User: The target is a nucleotidyltransferase domain-containing protein from Ignavibacteria.

Target sequence: MIKLNMDKKYNREYAIEKVKEFAALLKFNNIKVDAVYLFGSFTSDKEDLQWSDIDVAVVSDDFSEFRFEDNKRLIPLAIKVERRIETHPYTIKDFENSPFVHDEIKSKGLRMNI

Starting minibinder: MKFTKEQKALAIAVYKKAPSKLSLLVLEQGDLDGDELKNKFMEFVDEILKEFSPEQQKYIKAYIKVVFQQ

The predicted pose of the binder on its target:
């Protein structure tokens, strides 16, 4: 709750702000960031976001094809920014070839300016 | 393997219970390598799946593998 220290609510604008902070933290920690997408509940017409995770796809050629290893790098950094961030690492190849990415991230998500 | 809309929704619901477990594993057992993390995560998924029929378990696991890009 310490991350909600103002009248700002847990909404799309808040999620965008936190995703931008997360991307900056990744770069500061020498993780190459080729793209970042916000997707899921915060990019839909869902009205009650209070308990929703902030779903973030991170695309990087520095990632492996093994997401469990990539998440070891991402999760500790995401927690420092906002504990409800759910990290979804992708290589560029995997991002371009995933039906889930096509259906949920590229079609419905929001690409961050980074 | 092609999935119906209902099978995708079920798999997504199971998957959403699992992400908090992966975060906890990484934070509490950060010395585990990726294969060890995967194994512990799949043990948790298997526990969730006990409520479903064997055929449903098969489809849910197949869809989760596609989502995870393993």
């Amino acid at each position: 709750m310490i991350k909600l220290n103002m009248d700002k609510k847990y909404n799309r604008e808040y999620a965008i702000e936190k995703v931008k902070e997360f991307a900056a933290l990744l770069k500061f920690n020498n993780i190459k960031v080729d793209a970042v997408y916000l997707f899921g509940s915060f990019t839909s017409d869902k009205e009650d976001l209070q308990w929703s995770d902030i779903d973030v796809a991170v695309v990087s050629d520095d990632f492996s094809e093994f997401r469990f290893e990539d998440n070891k790098r991402l999760i500790p950094l995401a927690i420092k920014v906002e504990r409800r961030i759910e990290t979804h690492p992708y290589t560029i190849k995997d991002f371009e070839n995933s039906p889930f990415v096509h259906d949920e991230i590229k079609s419905k998500g929001l690409r961050m300016n980074i | 393997m092609k999935f119906t809309k209902e099978q995708k929704a079920l798999a997504i619901a199971v998957y959403k219970k699992a992400p908090s477990k992966l975060s906890l594993l990484v934070l509490e057992q950060g010395d585990l390598d990726g294969d060890e993390l995967k194994n512990k995560f799949m043990e948790f998924v298997d526990e969730i799946l006990k409520e479903f029929s064997p055929e449903q378990q098969k489809y849910i696991k197949a869809y989760i593998k596609v989502v995870f890009q393993q």

All structures and effects here come from computational predictions of the interface, not from measurements.

What happens with S23Y/D33H in the binder?

Advisor: Binder S23, in helix 1, rests against target I75, while D33, in a loop, grazes target E69 and K72. Predicted affinity is lower than for the starting baseline. The mutant cannot be placed reliably on the target. Tyrosine may be too bulky beside I75, but either mutation could be responsible.

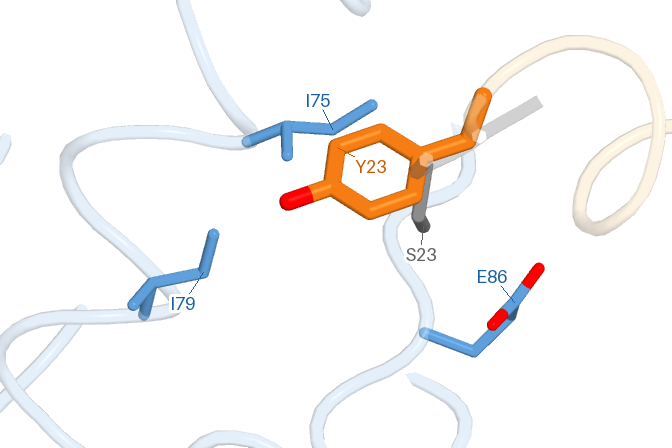
S23Y is shown with the old side chain in gray, the new one in orange, and target I75, I79 and E86 in blue. Throughout, dashed lines are the polar contacts of just the one model drawn; the text follows the consensus of the predictions, so the two can differ.

User: What about K38Y/F68R?

Advisor: Binder K38, in helix 2, lies against target F66 and F68. The binder's own F68, in helix 3, brushes target R67. The pair gives a predicted loss, with no dependable bound structure. The new arginine might repel target R67, though its effect cannot be separated from that of K38Y.

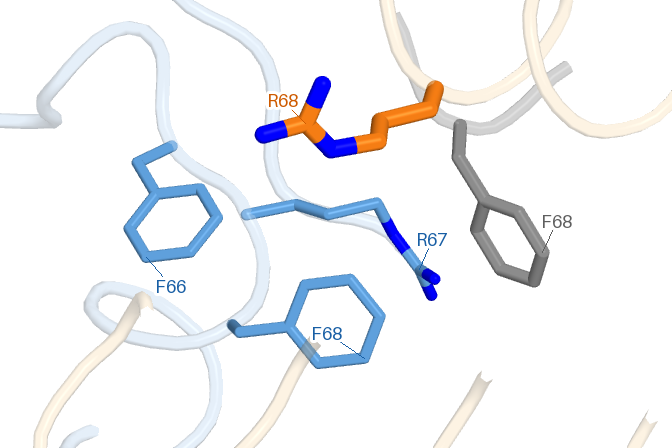
F68R is overlaid on the baseline pose near target F66, R67 and F68.

User: How does L37F fare?

Advisor: Binder L37, in helix 2, sits against target F68 and K72. Predicted affinity is lower, and the binding arrangement becomes uncertain. Since phenylalanine is also hydrophobic, the likely problem is fitting a larger, rigid ring between those side chains.

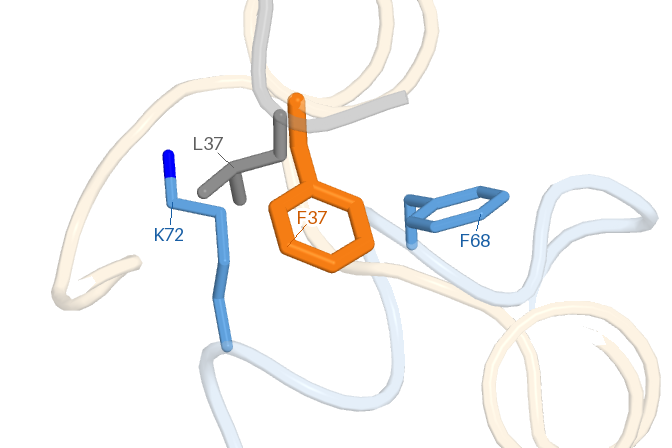
L37F is laid onto the baseline pose beside target F68 and K72.

User: And V26A?

Advisor: Binder V26, in helix 1, meets I75 and P76 on a target helix. The result is a predicted loss. No trustworthy complex emerges, but removing two methyl groups probably leaves this nonpolar patch less well covered.

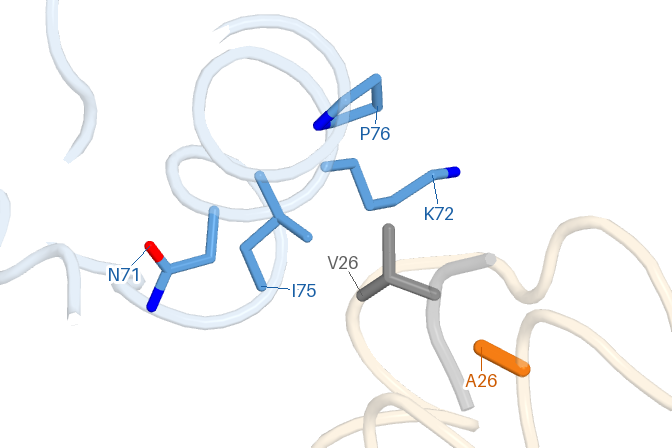
V26A appears on the baseline pose with target N71, K72, I75 and P76.

User: What does L37K do?

Advisor: It replaces the binder leucine that touches target F68 and K72. Predicted affinity is lower, with the mutant's position unresolved. Lysine plausibly gives up hydrophobic contact while bringing a positive charge close to target K72.

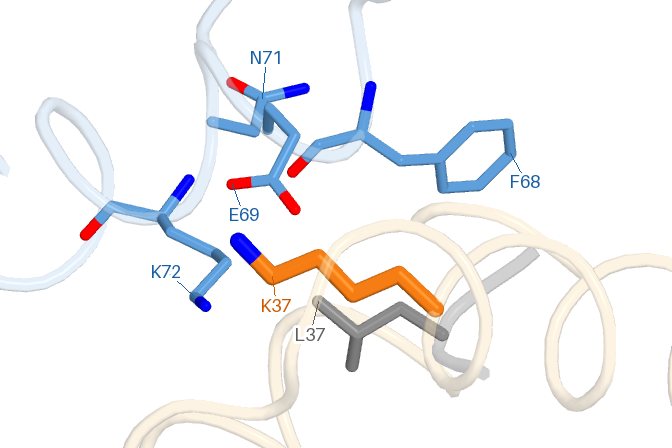
L37K is superimposed on the baseline pose among target F68, E69, N71 and K72.

User: What comes of L22R/K38F?

Advisor: Binder L22, in helix 1, contacts target F68 and N71, and binder K38 contacts target F66 and F68. Changing both brings a predicted loss and no credible placement. Burying arginine beside an aromatic ring may be costly, although both mutations alter the surroundings of target F68.

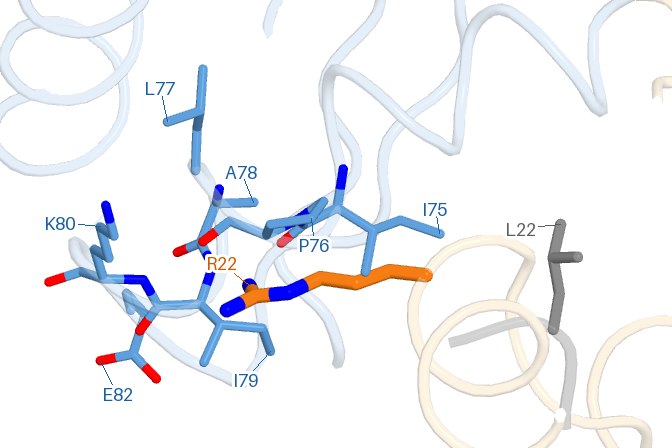
L22R is laid onto the baseline pose, with target I75, P76, I79 and nearby residues drawn.

User: How about Y15Q/Q69Y?

Advisor: Binder Y15, in helix 1, leans on target H88 and hydrogen-bonds to it. Binder Q69, in helix 3, has no consistent partner. Predicted affinity is about the same, so the baseline stays. Q15 only skims target H88, while Y69 reaches target F68. The new contact may offset the weakened one, or both may matter little.

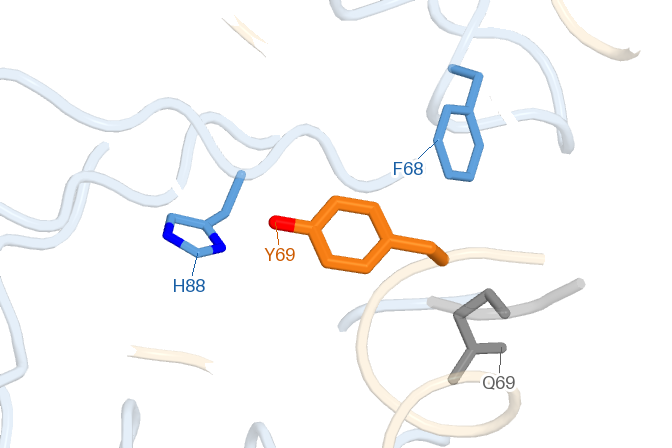
Q69Y is shown near target F68 and H88, with the old binder laid onto the new pose.

User: What is the effect of G30Q/F68Y?

Advisor: Binder G30, in a loop, has marginal contact with target K72, as binder F68 does with target R67. Predicted affinity is essentially unchanged, and neither mutation is kept. Q30 finds no lasting partner, Y68 settles against target R67 and F68, and binder I12 meets target E104. The added contacts do not explain the flat result.

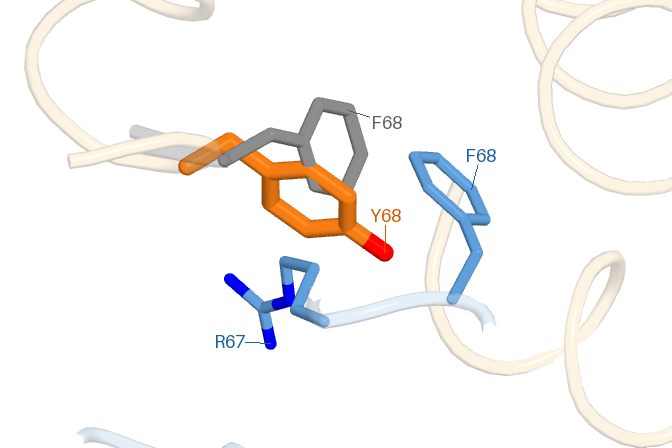
F68Y is shown beside target R67 and F68.

User: And K38I/F68N?

Advisor: Binder K38 covers target F66 and F68, and binder F68 lightly touches target R67. This mutant shows a predicted loss, and its contacts cannot be read reliably. Branched isoleucine may follow the rings less well than lysine's flexible chain, or asparagine may offer too little nonpolar surface.

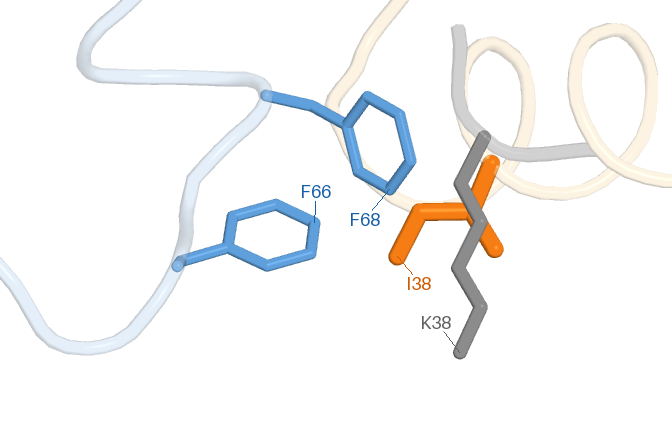
K38I is shown next to target F66 and F68.

User: What happens with L22T/K38L?

Advisor: Both binder residues border target F68, with L22 also touching target N71 and K38 target F66. Predicted affinity is lower, without a well-defined complex. Threonine may be too short and polar to replace leucine. Neither position has been changed alone, so the cause remains open.

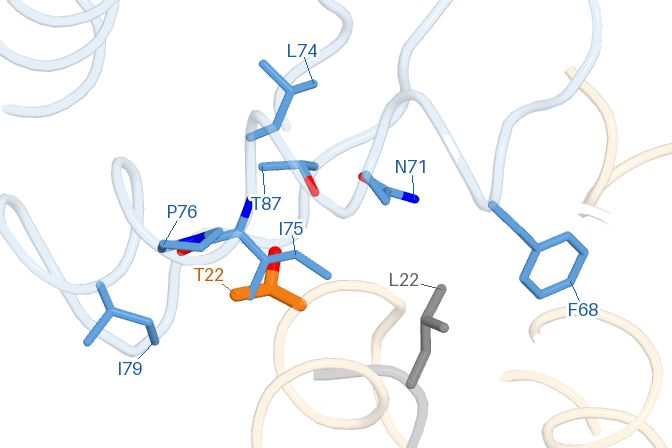
L22T is overlaid on the baseline pose amid target residues including F68, N71 and I75.

User: What about L37A?

Advisor: This shortens the binder side chain lying against target F68 and K72. A predicted loss follows, and the docking is uncertain. Taken with the phenylalanine and lysine mutants, it suggests that the site needs a hydrophobic residue of about leucine's size and shape.

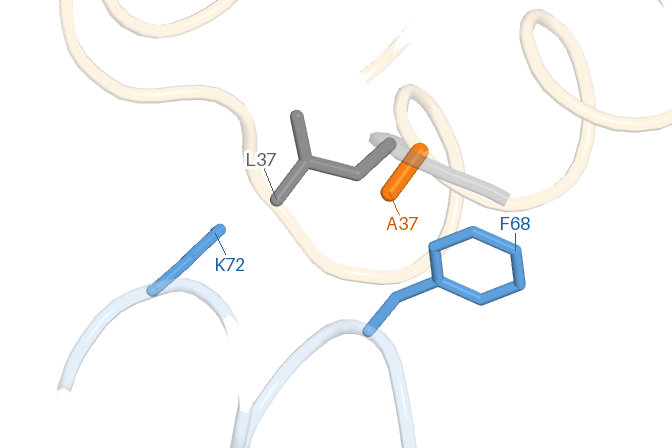
L37A is shown with target F68 and K72.

User: How does G34N turn out?

Advisor: Binder G34, in helix 2, makes a backbone hydrogen bond to target E69. With asparagine, predicted affinity is lower and no clear binding mode appears. Having no side chain probably lets glycine bring the backbone close enough for that bond.

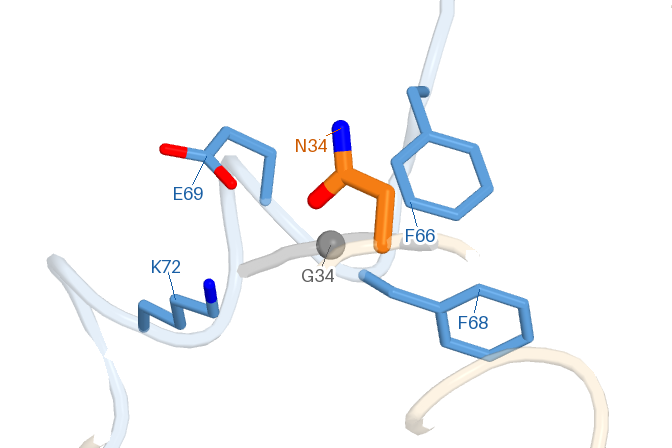
G34N is shown among target F66, F68, E69 and K72.

User: And L32D?

Advisor: Binder L32, in a loop, hydrogen-bonds through its backbone to target K72. The mutation causes a predicted loss and leaves the complex poorly defined. Aspartate could in principle attract lysine, but losing leucine may unsettle the loop that positions the backbone.

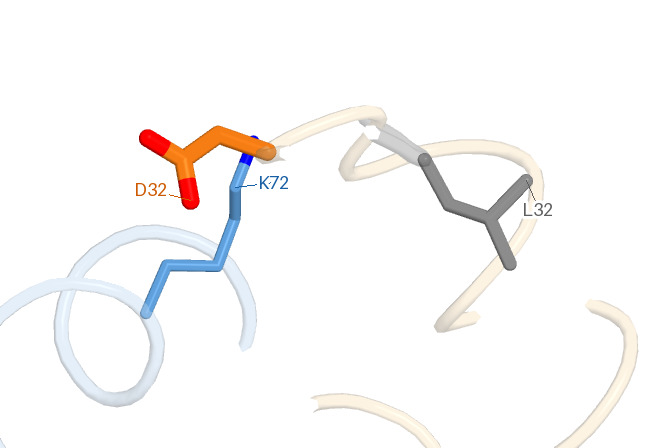
L32D is placed on the baseline pose beside target K72.

User: What does K8L/F68D do?

Advisor: Binder K8, in helix 1, forms a salt bridge with target D103, and binder F68 just reaches target R67. Predicted affinity is lower, with no reliable geometry to inspect. Leucine cannot form the bridge, and aspartate removes a large nonpolar side chain, so either could account for the result.

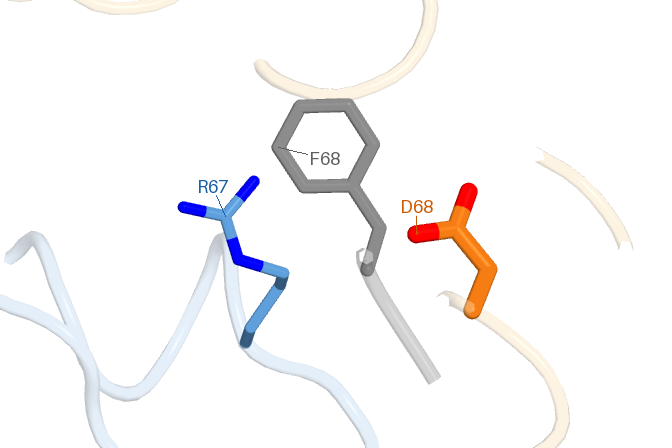
F68D is superimposed on the baseline pose near target R67.

User: How about V67I/Q70M?

Advisor: Binder V67, in helix 3, touches target F100, while the terminal Q70 has no stable contact. There is a large predicted gain, and this mutant becomes the baseline.

I67 stays against target F100 and adds a backbone hydrogen bond to target R67, while M70 lies on target F68. Elsewhere, binder I12 meets target F100 and E104, and binder Q69 hydrogen-bonds to target R67. Extra nonpolar surface may seat the end of helix 3 more snugly, though this comparison cannot divide the credit.

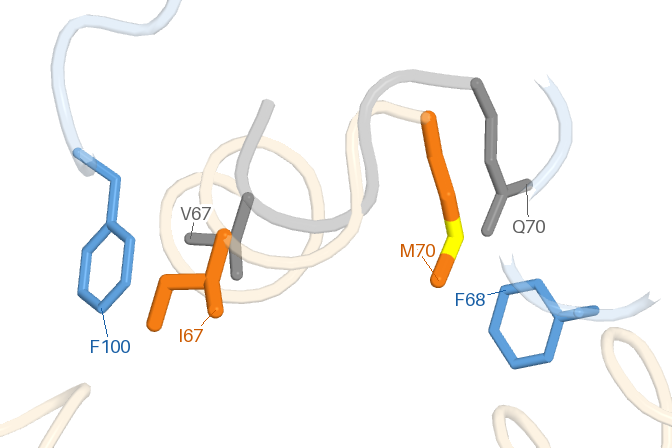
V67I/Q70M is shown with target F68 and F100.

User: What does F68S do to that baseline?

Advisor: Binder F68 now rests against target R67 and F68. Predicted affinity is far lower with serine, and the mutant has no convincing bound position. A small polar group probably cannot cover the target's ring and the hydrocarbon part of its arginine.

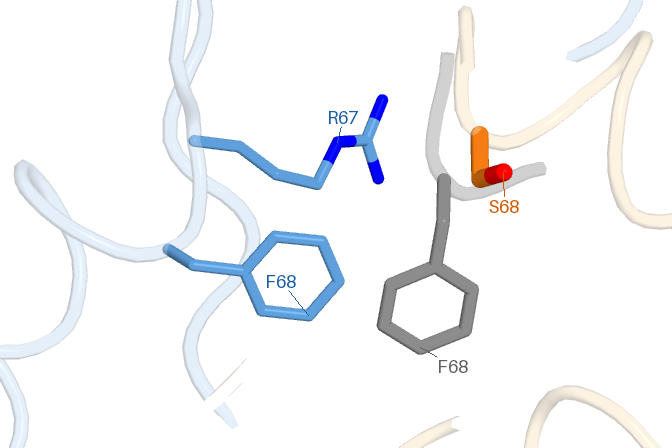
F68S is shown alongside target R67 and F68.

User: And F41A?

Advisor: Binder F41, in helix 2, meets target F68 ring to ring. The predicted loss is large, so the baseline remains V67I/Q70M. The mutant's placement is uncertain. Alanine likely leaves a gap beside target F68 and may also loosen the binder's own helical packing.

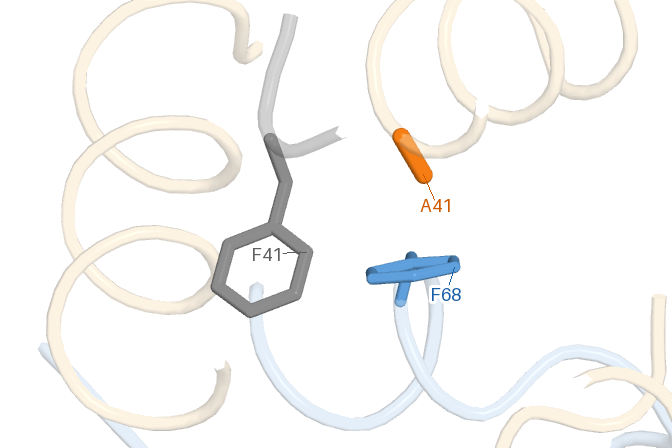
F41A is shown next to target F68.

User: What comes of P19F/M70Q?

Advisor: Binder P19, in helix 1, only grazes target E86, and binder M70 contacts target F68. Predicted affinity is higher, and both mutations enter the baseline.

F19 fits against target I75, E86 and T87, while the restored Q70 touches target D94. Binder Y15 adds a hydrogen bond to target R67 and contact with E86, and binder K16 forms a salt bridge with target D53. Binder I12, L27 and Q69 lose their links to target E104, I75 and R67, respectively.

Phenylalanine may fill space between the target's helix and strand, and removing proline may make helix 1 more regular. Neither mutation is isolated, but methionine appears dispensable in this setting.

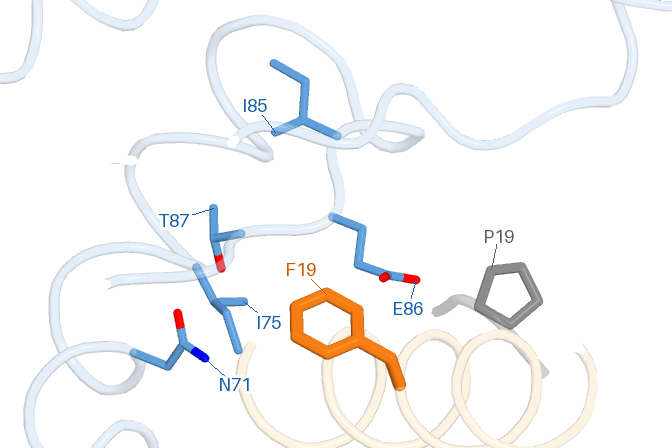
P19F is shown with target N71, I75, I85, E86 and T87, with the old binder laid onto the new pose.

User: How does F68I fare?

Advisor: In the baseline, binder F68 lies against target R67 and F68. Isoleucine brings a predicted gain and is kept. It holds both partners, and binder V66 now reaches target P99. The position seems to need hydrophobic bulk but not a ring, and the more compact side chain may let helix 3 settle closer.

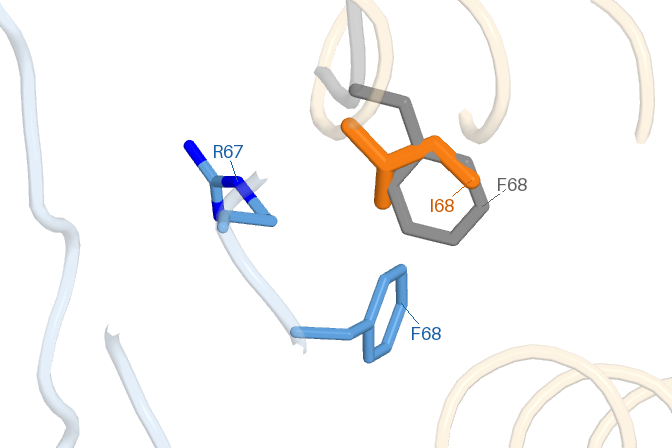
F68I is shown against target R67 and F68.

User: Which design is best overall?

Advisor: It is the one carrying P19F/V67I/F68I. Its predicted affinity is far higher than that of the start, and its interface is modelled with confidence.

Final sequence: MKFTKEQKALAIAVYKKAFSKLSLLVLEQGDLDGDELKNKFMEFVDEILKEFSPEQQKYIKAYIKVIIQQ

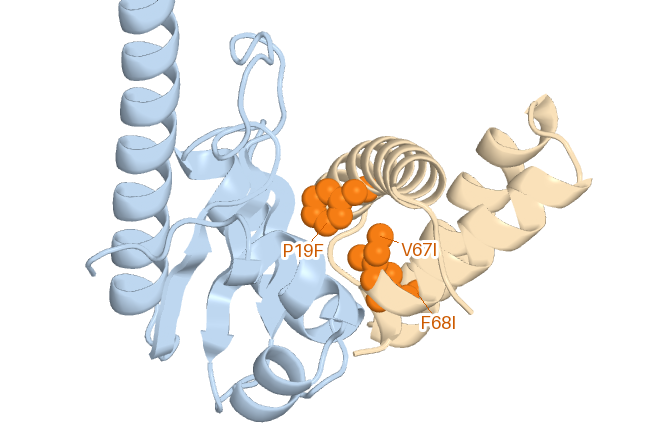
The whole final complex shows the target in pale blue and the binder in pale orange, with side chains that differ from the start as orange spheres.

User: What does this target want from a binder?

Advisor: The predictions favor a close hydrophobic fit around target F68, supplied by binder L22, L37, F41, I68 and the long chain of K38. Single mutations give the clearest support for leucine at 37, phenylalanine over alanine at 41, and isoleucine at 68. They also favor V26 against target I75 and P76, and G34 where the backbone bonds to target E69.

Around that center, the best model places the ring of binder F19 against target I75, E86 and T87, and covers target P99 and F100 with binder I12, Y63, V66 and I67. Binder K8 pairs with target D103, K16 with target D53, D55 and E86, and Y15 hydrogen-bonds to target R67. These preferences are less certain, resting on paired mutations or modelled contacts alone.

The predictions argue against trimming binder 26, 37 or 41 to alanine, putting a ring or positive charge at 37, or using aspartate at 32, asparagine at 34 or a small polar residue at 68. Paired mutations also suggest caution in replacing binder K8, L22 or K38, or placing a charge at 68.